# Side-chain swaps in an antibody Fv directed at an antibiotic biosynthesis monooxygenase

The binder covers a helical stretch of its target, an adjoining loop and part of a strand, a surface that mixes acidic side chains with hydrophobic ones. The target is an antibiotic biosynthesis monooxygenase from Actinomycetes, possibly a single domain of it, and the binder is an antibody Fv. All structures and binding effects are computational predictions, not experimental measurements.

Target sequence: MYVCVNRIRVIGSTEEYERVYREGSDFMATLPGHVRHKLLRSQREPAVYFSVAEWTDAESYRRMCEVPKVREIFDQVSDIIELENHECLIAYQGE

Starting design: VH: EVQLVESGGGLIQPGGSLRLSCSASEFTFSRYSMTWVRQAPGKGLEWVSIIYARGSTYYADSVKGRFSISRDDSRNTLYLQMNSLRAEDTAVYYCARDDFNIFSRYNSRYIAIWGQGTMVTVSS VL: QSALTQPPSASGSPGQSVTISCTGTRSDDVNPDLISWYQQHPGKAPKLIISENNKRQSGVPARFSGSKSGNRASLTVSGLQTEDEADYYCSSYDLRRRKYVFGTGTKVTVL

Backbone model:
Amino acid sequence: MYVCVNRIRVIGSTEEYERVYREGSDFMATLPGHVRHKLLRSQREPAVYFSVAEWTDAESYRRMCEVPKVREIFDQVSDIIELENHECLIAYQGE
Amino acid sequence: EVQLVESGGGLIQPGGSLRLSCSASEFTFSRYSMTWVRQAPGKGLEWVSIIYARGSTYYADSVKGRFSISRDDSRNTLYLQMNSLRAEDTAVYYCARDDFNIFSRYNSRYIAIWGQGTMVTVSS
Amino acid sequence: QSALTQPPSASGSPGQSVTISCTGTRSDDVNPDLISWYQQHPGKAPKLIISENNKRQSGVPARFSGSKSGNRASLTVSGLQTEDEADYYCSSYDLRRRKYVFGTGTKVTVL
Repeated sequence: MYVCVNRIRVIGSTEEYERVYREGSDFMATLPGHVRHKLLRSQREPAVYFSVAEWTDAESYRRMCEVPKVREIFDQVSDIIELENHECLIAYQGE
Repeated sequence: EVQLVESGGGLIQPGGSLRLSCSASEFTFSRYSMTWVRQAPGKGLEWVSIIYARGSTYYADSVKGRFSISRDDSRNTLYLQMNSLRAEDTAVYYCARDDFNIFSRYNSRYIAIWGQGTMVTVSS
Repeated sequence: QSALTQPPSASGSPGQSVTISCTGTRSDDVNPDLISWYQQHPGKAPKLIISENNKRQSGVPARFSGSKSGNRASLTVSGLQTEDEADYYCSSYDLRRRKYVFGTGTKVTVL
């Protein structure tokens, strides 16, 4: 399981960011190796989000990152987000 | 094949105005940010302006207040309106398509597709 | 990130390696972490050859490679060929300022 965690600061319309995220997530869900996505609103920092995306392996994640349509979708908000990407493996998973 | 074709360059006197056009084909124009980059004869590349897919615009300090970037998504065309032209605006002007990678450590942007350029000469 | 500095020239014989540096000024308000490289032959438009420090673009020969360490990025052309004679520019994009910055440019000559 390969997990991507992003911290996203939105410096523009949060409604527009959430709309574009849904469009992008729906498309990524059609790609091989997708497991699930979550977009989380921070309750402590205004206009900050965390996204958590699970992929079966690093290769399927890497292939998704190279799909041009993913880039096209997210360019719709590229001027209003600041993003920090973290690629992770699960170190522990509780019940 | 993705193509960008600039037009509207020419010779103009200082203080004059000129409008550049860039016709885009073979991609979904409305989904991409677009930029202008210029190159004075014998000099390096200088970024001029960007227009994002959502329509927001930004300019280099050297042209701010004189140049205006715009787009017409229904005609797949990018524009650069250049007013109050100066001799130092003499350059080849390149229309360019930006690419955005949200999956880099910090989201990255670079200029993947360039037109062939149009020459603007500002001279008395 | 008002300046990305490159050597004005570099040269090598066919088959040799040439490395071009791209150094940002020390600037915390500039993010030099992601550098792109452009090749420009005389009279032609620039062409993107490397993005994101080391990602070679489609159709670019494997002899072109990029790297970055700290505030210094490098483009290396191994096995230099005559068609590699061109001007090379590094560039970065500053998201907070919404602008690109280009390096000063390097003319590569094949001897």

Residues are numbered sequentially along each chain, not by an antibody scheme. At the outset, heavy-chain CDR-H1 meets target R71, E72 and D75, while CDR-H2 gathers around target D79. CDR-H3 reaches from the helical residues M64, C65, V70 and F74 of the target to its strand at L83 to N85, and light-chain CDR-L3 touches target D79 and E82. Each variant is made from, and compared with, the best design so far, called the incumbent.

1. The first variant swaps R to K at heavy-chain position 54 and S to A at heavy-chain position 104, and is predicted to bind far more tightly than the starting design. The arginine's salt bridge with target D79 gives way to lysine packing against target Q76, while the alanine, like the serine, only grazes the strand. Elsewhere, heavy-chain R31 and F103 gain backbone hydrogen bonds to target R71 and N85, respectively. The loops may be seated better, but neither swap can be credited alone. Both are carried forward.

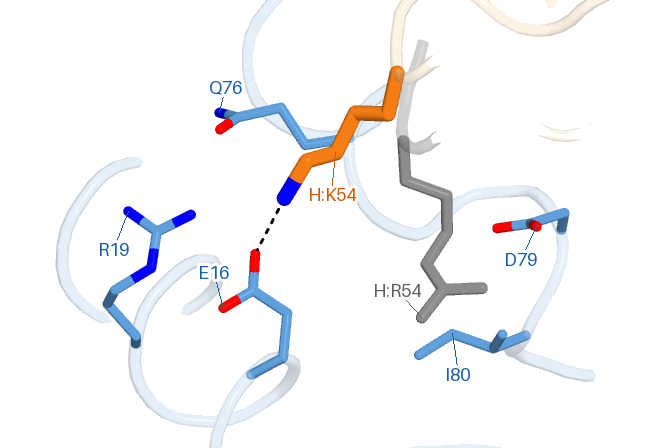
R to K at heavy-chain position 54, with the old side chain gray, the new one orange and target residues, including R19, Q76 and D79, blue. Throughout, dashed lines are the polar contacts of just the one model drawn; the text counts only contacts that most of the models share.

2. Swapping K back to R at heavy-chain position 54, with R to K at heavy-chain position 105, is predicted to be roughly binding-neutral. The salt bridge with target D79 returns, and the lysine at 105 keeps the backbone-to-backbone hydrogen bond with target N85. Unless the effects cancel, either basic residue seems to serve at both positions, which hints that the alanine mattered in the first variant. The incumbent stays.

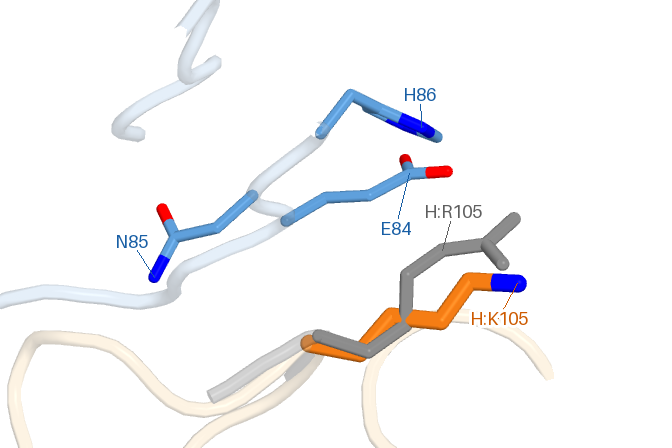
R to K at heavy-chain position 105, beside target E84, N85 and H86.

3. With K to D at heavy-chain position 54 and Y to F at heavy-chain position 106, the variant is modelled to bind far less strongly than the incumbent. The old residues rest against target Q76 and E84, respectively, but the variant cannot be placed reliably on the target, so its contacts are unknown. An aspartate near target D79 could be repelled, although the missing tyrosine hydroxyl may also matter. Neither swap is kept.

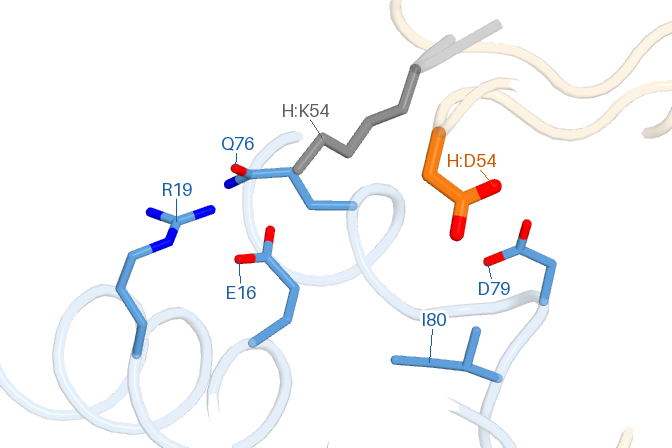
K to D at heavy-chain position 54, with target R19, Q76 and D79.

4. For R to Y at heavy-chain position 105, predicted affinity falls sharply. The arginine pairs its backbone with that of target N85, whereas the tyrosine merely brushes the strand. Heavy-chain F103 also loses its bond to target N85, and heavy-chain Y106 its packing on target E84. Since lysine preserves the pairing, the inference is that a bulky ring displaces a loop segment that accommodates flexible, basic side chains. The arginine stays.

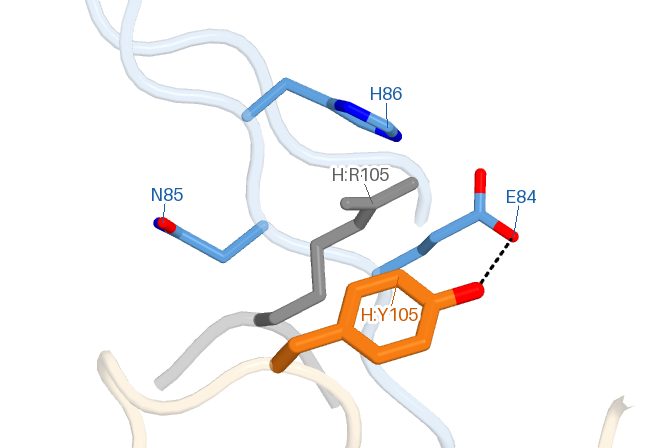
R to Y at heavy-chain position 105, near target E84, N85 and H86.

5. The variant with F to L at heavy-chain position 103 and Y to D at heavy-chain position 106 is expected to bind far less tightly. In the incumbent, the phenylalanine lies against target M64, C65 and V70, and the tyrosine against target E84. No dependable bound arrangement emerges for the variant. Leucine may cover the hydrophobic patch less fully, and aspartate would bring negative charge toward a glutamate, but both explanations are conjecture. The pair is discarded.

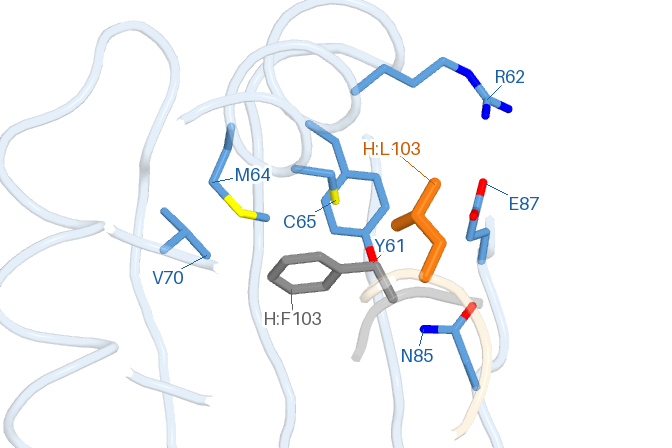
F to L at heavy-chain position 103, with target M64, C65, V70 and N85.

6. On its own, F to E at heavy-chain position 103 greatly hinders predicted binding. The glutamate still touches target C65, but gives up target M64 and V70 and sits near the like charge of target E87. The backbone bonds from heavy-chain positions 103 and 105 to target N85 also disappear. A carboxylate appears poorly suited to this nonpolar patch, and the disturbance seems to spread along the loop. The phenylalanine is retained.

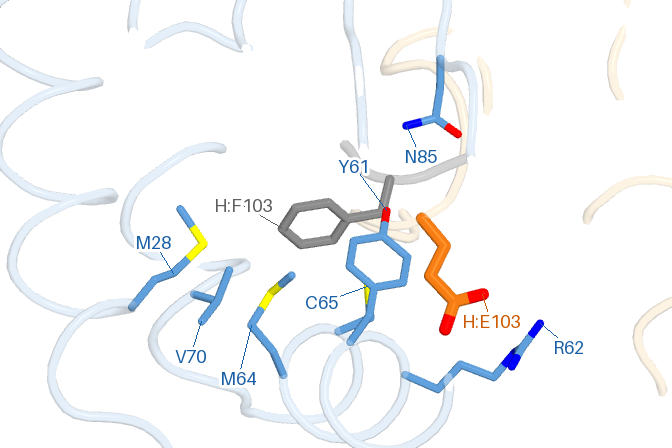
F to E at heavy-chain position 103, among target M64, C65, V70 and N85.

7. Given Y to M at heavy-chain position 52 and N to D at heavy-chain position 107, the Fv is computed to bind far less strongly. Methionine, like tyrosine, packs against target D79. The asparagine hydrogen-bonds to the backbone of target I81 and L83, whereas the aspartate holds no lasting contact, and neighbouring bonds to target N85 are lost. An acid may be unwelcome beside target E82 and E84, though its effect is not isolated. The incumbent is unchanged.

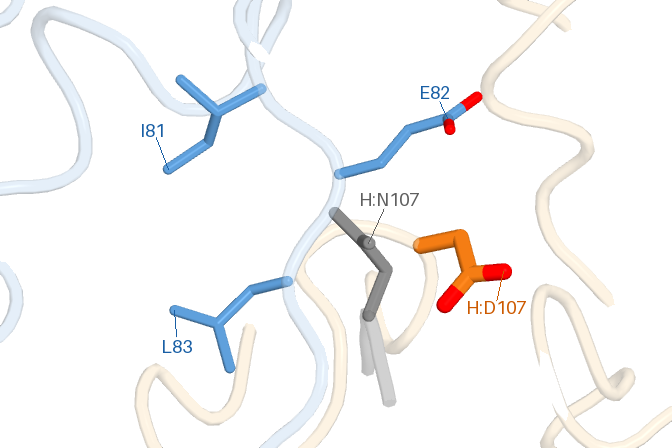
N to D at heavy-chain position 107, alongside target I81, E82 and L83.

8. With A to S at heavy-chain position 104 and R to K at light-chain position 96, modelled affinity drops steeply. The serine, like the alanine, makes only glancing contact. The light-chain arginine, although close to target R9, packs against target E82 and forms a salt bridge with it, while the lysine scarcely reaches that residue. Losing the bridge is a plausible cause, but so is undoing a swap from the first variant. Both changes are dropped.

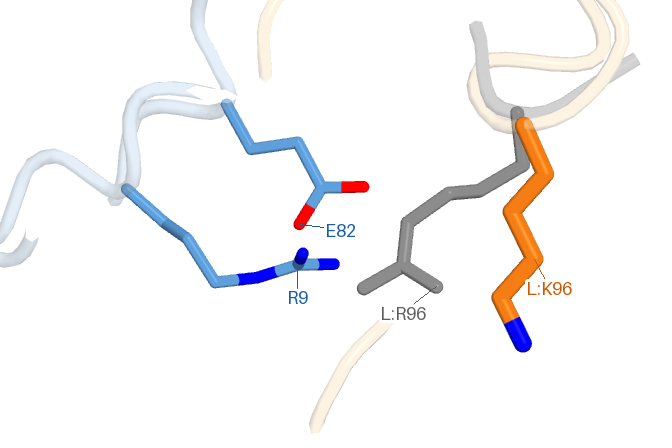
R to K at light-chain position 96, with target R9 and E82.

9. The variant with R to K at heavy-chain position 31 and I to P at heavy-chain position 102 is predicted to bind more tightly than the incumbent. The lysine stays against target E72, but lacks the arginine's salt bridge there and its backbone bond to target R71. Proline keeps the isoleucine's contact with target F74 and trades target L83 for R71, while heavy-chain F100 regains contact with target F74. Proline may stiffen the loop in a suitable shape, although the swaps are not tested separately. This variant becomes the incumbent.

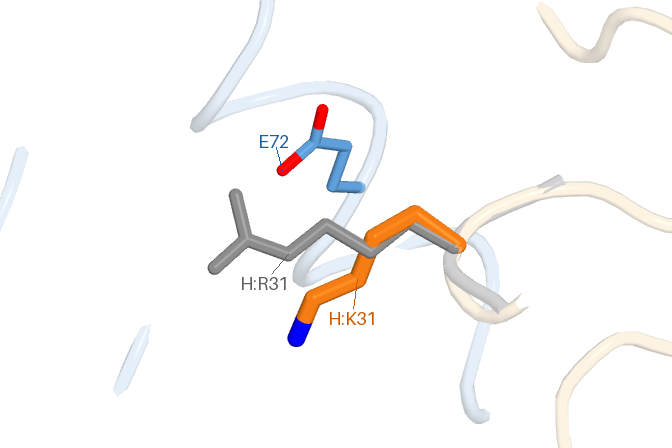
R to K at heavy-chain position 31, next to target E72.

10. In this new background, R to Y at heavy-chain position 105 severely hinders computed binding. The backbone pairing with target N85 again gives way to faint contact with the strand, and heavy-chain P102 loses its packing on target F74. Gains elsewhere, including a salt bridge from heavy-chain D99 to target R71, apparently do not compensate. The repetition suggests that a side chain can matter even where the bond is made by the backbone. The swap is rejected.

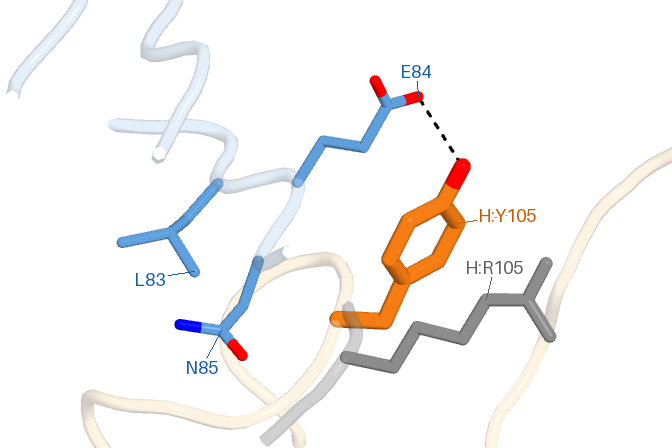
R to Y at heavy-chain position 105, with target L83, E84 and N85.

11. With N to G at heavy-chain position 107, the variant is modelled to bind more strongly. Glycine surrenders the asparagine's hydrogen bonds to the backbone of target I81 and L83 and only skims the latter, so the local contacts do not explain the gain. Further away, heavy-chain K54, S56 and N101 come to rest on target Q76, D79 and R71, respectively. A minimal, flexible residue may let the rest of the interface settle. The glycine is carried forward.

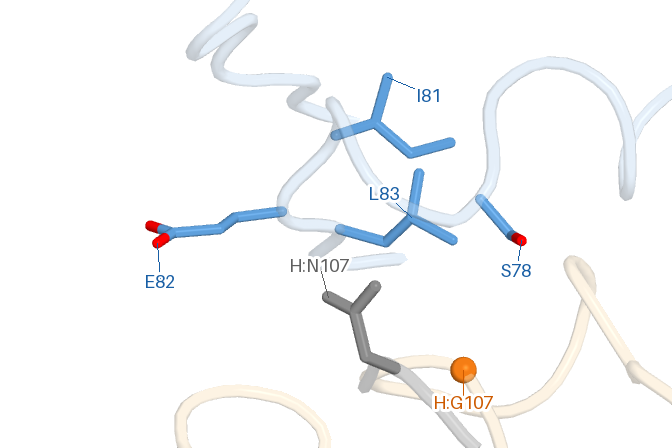
N to G at heavy-chain position 107, near target S78, I81, E82 and L83.

12. For Y to K at heavy-chain position 52, expected affinity falls far below the incumbent's. The tyrosine lies across target S78 and D79; the lysine contacts only the latter, adding a salt bridge. Heavy-chain S56 and P102 lose their packing on target D79 and R71, respectively. The ring's broad surface is probably worth more here than a complementary charge, a reading compatible with the earlier methionine variant. The tyrosine stays.

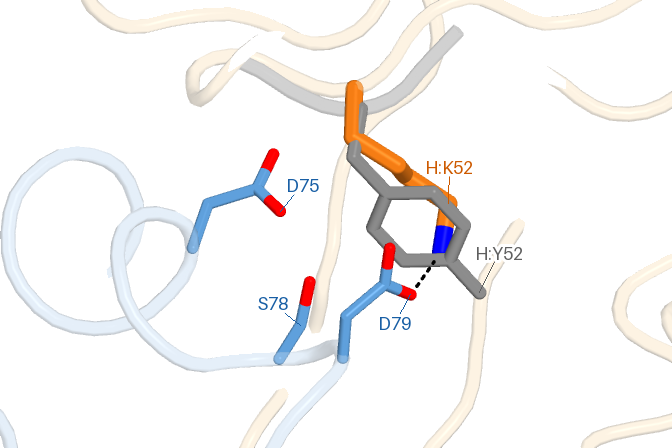
Y to K at heavy-chain position 52, beside target D75, S78 and D79.

13. The variant with A to V at heavy-chain position 53 and G to V at heavy-chain position 107 is predicted to bind far less tightly. Both valines add packing where there was little, the first on target D75 and the second on target E82 and L83. However, heavy-chain Y32 loses its hold on target E72, and heavy-chain S33 its backbone bond to target D75. Branched bulk at either site may push CDR-H1 out of position. Neither valine is kept.

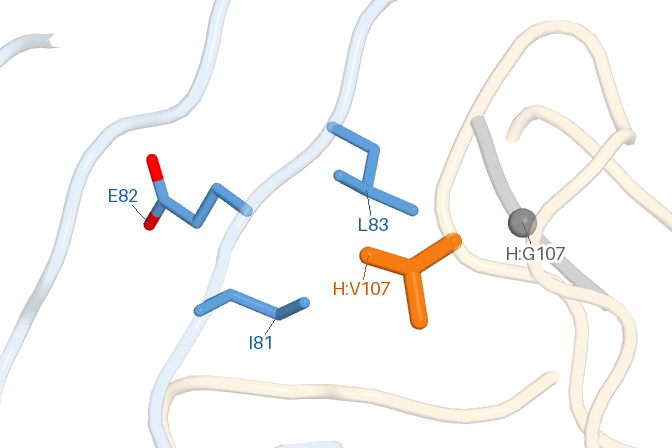
G to V at heavy-chain position 107, with target I81, E82 and L83.

14. Combining K to D at heavy-chain position 54 with K to N at light-chain position 55 greatly hinders modelled binding. The heavy-chain lysine rests on target Q76 despite the nearby positive charge of target R19, whereas the aspartate faces the negative charge of target D79. The light-chain swap removes a salt bridge with target E66, along with a like-charge approach to target R71. Both variants with aspartate at heavy-chain position 54 fare poorly, which suggests repulsion, but neither isolates it. The incumbent stands.

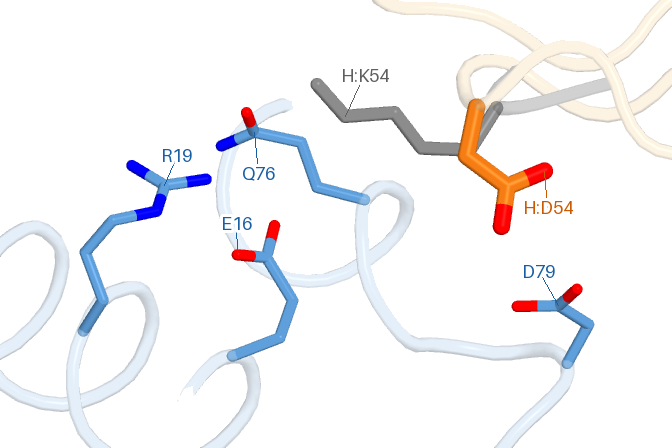
K to D at heavy-chain position 54, among target E16, R19, Q76 and D79.

15. With Y to I at heavy-chain position 110, the variant is computed to bind about as strongly as the incumbent. The tyrosine hydrogen-bonds to target R71, and the isoleucine makes no persistent contact. That bond therefore seems to contribute little, perhaps because water can replace it. The swap is not adopted.

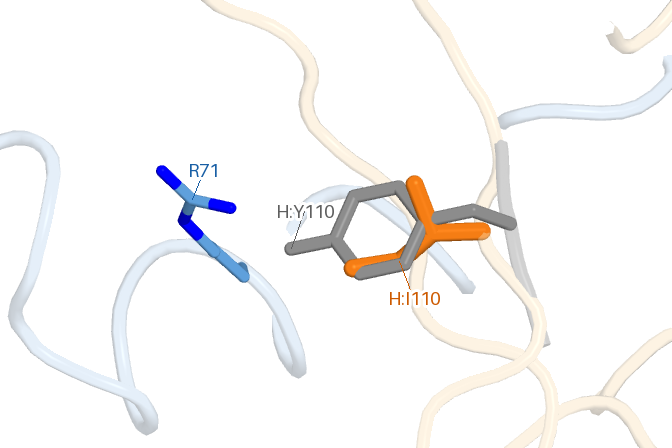
Y to I at heavy-chain position 110, with target R71.

The best design overall is variant 11, predicted to bind far more tightly than the start. Its swaps all lie in the heavy chain: R to K at positions 31 and 54, I to P at 102, S to A at 104 and N to G at 107.

Final design: VH: EVQLVESGGGLIQPGGSLRLSCSASEFTFSKYSMTWVRQAPGKGLEWVSIIYAKGSTYYADSVKGRFSISRDDSRNTLYLQMNSLRAEDTAVYYCARDDFNPFARYGSRYIAIWGQGTMVTVSS VL: QSALTQPPSASGSPGQSVTISCTGTRSDDVNPDLISWYQQHPGKAPKLIISENNKRQSGVPARFSGSKSGNRASLTVSGLQTEDEADYYCSSYDLRRRKYVFGTGTKVTVL

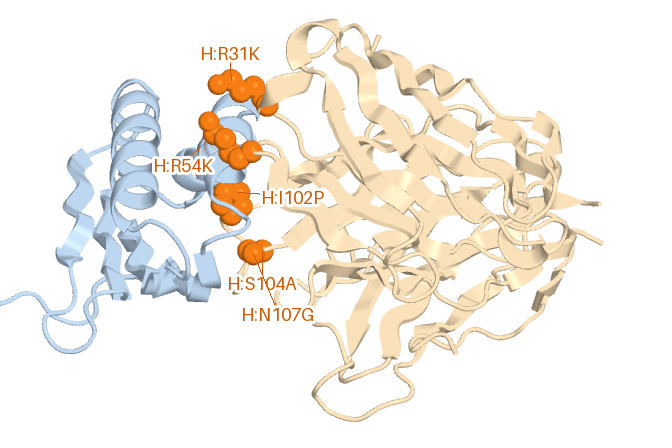
The whole final complex, with the target pale blue, the binder pale orange and the side chains that differ from the start as orange spheres.

Against this target, the predictions favor a CDR-H3 that combines hydrophobic packing with backbone hydrogen bonding. Heavy-chain F103 covers target M64, C65 and V70, heavy-chain F100 and P102 meet target F74, and heavy-chain Y106 lies on target E84. Pairing with target N85 is best served by arginine, or probably lysine, at heavy-chain position 105. Small residues are favored nearby: glycine at heavy-chain position 107 and, less certainly, alanine at 104.

Around the acidic residues, the models favor tyrosine at heavy-chain position 52 and a basic residue at 54. Heavy-chain Y32, S33, S56 and R109 supply polar contacts to target E72, D75 and D79, though no swap tests them, and light-chain K55 and R96 appear worth keeping. The clearest things to avoid are glutamate at heavy-chain position 103, tyrosine at 105 and lysine at 52. Paired swaps also caution against acids at heavy-chain positions 54, 106 and 107, and against branched bulk at 53 or 107.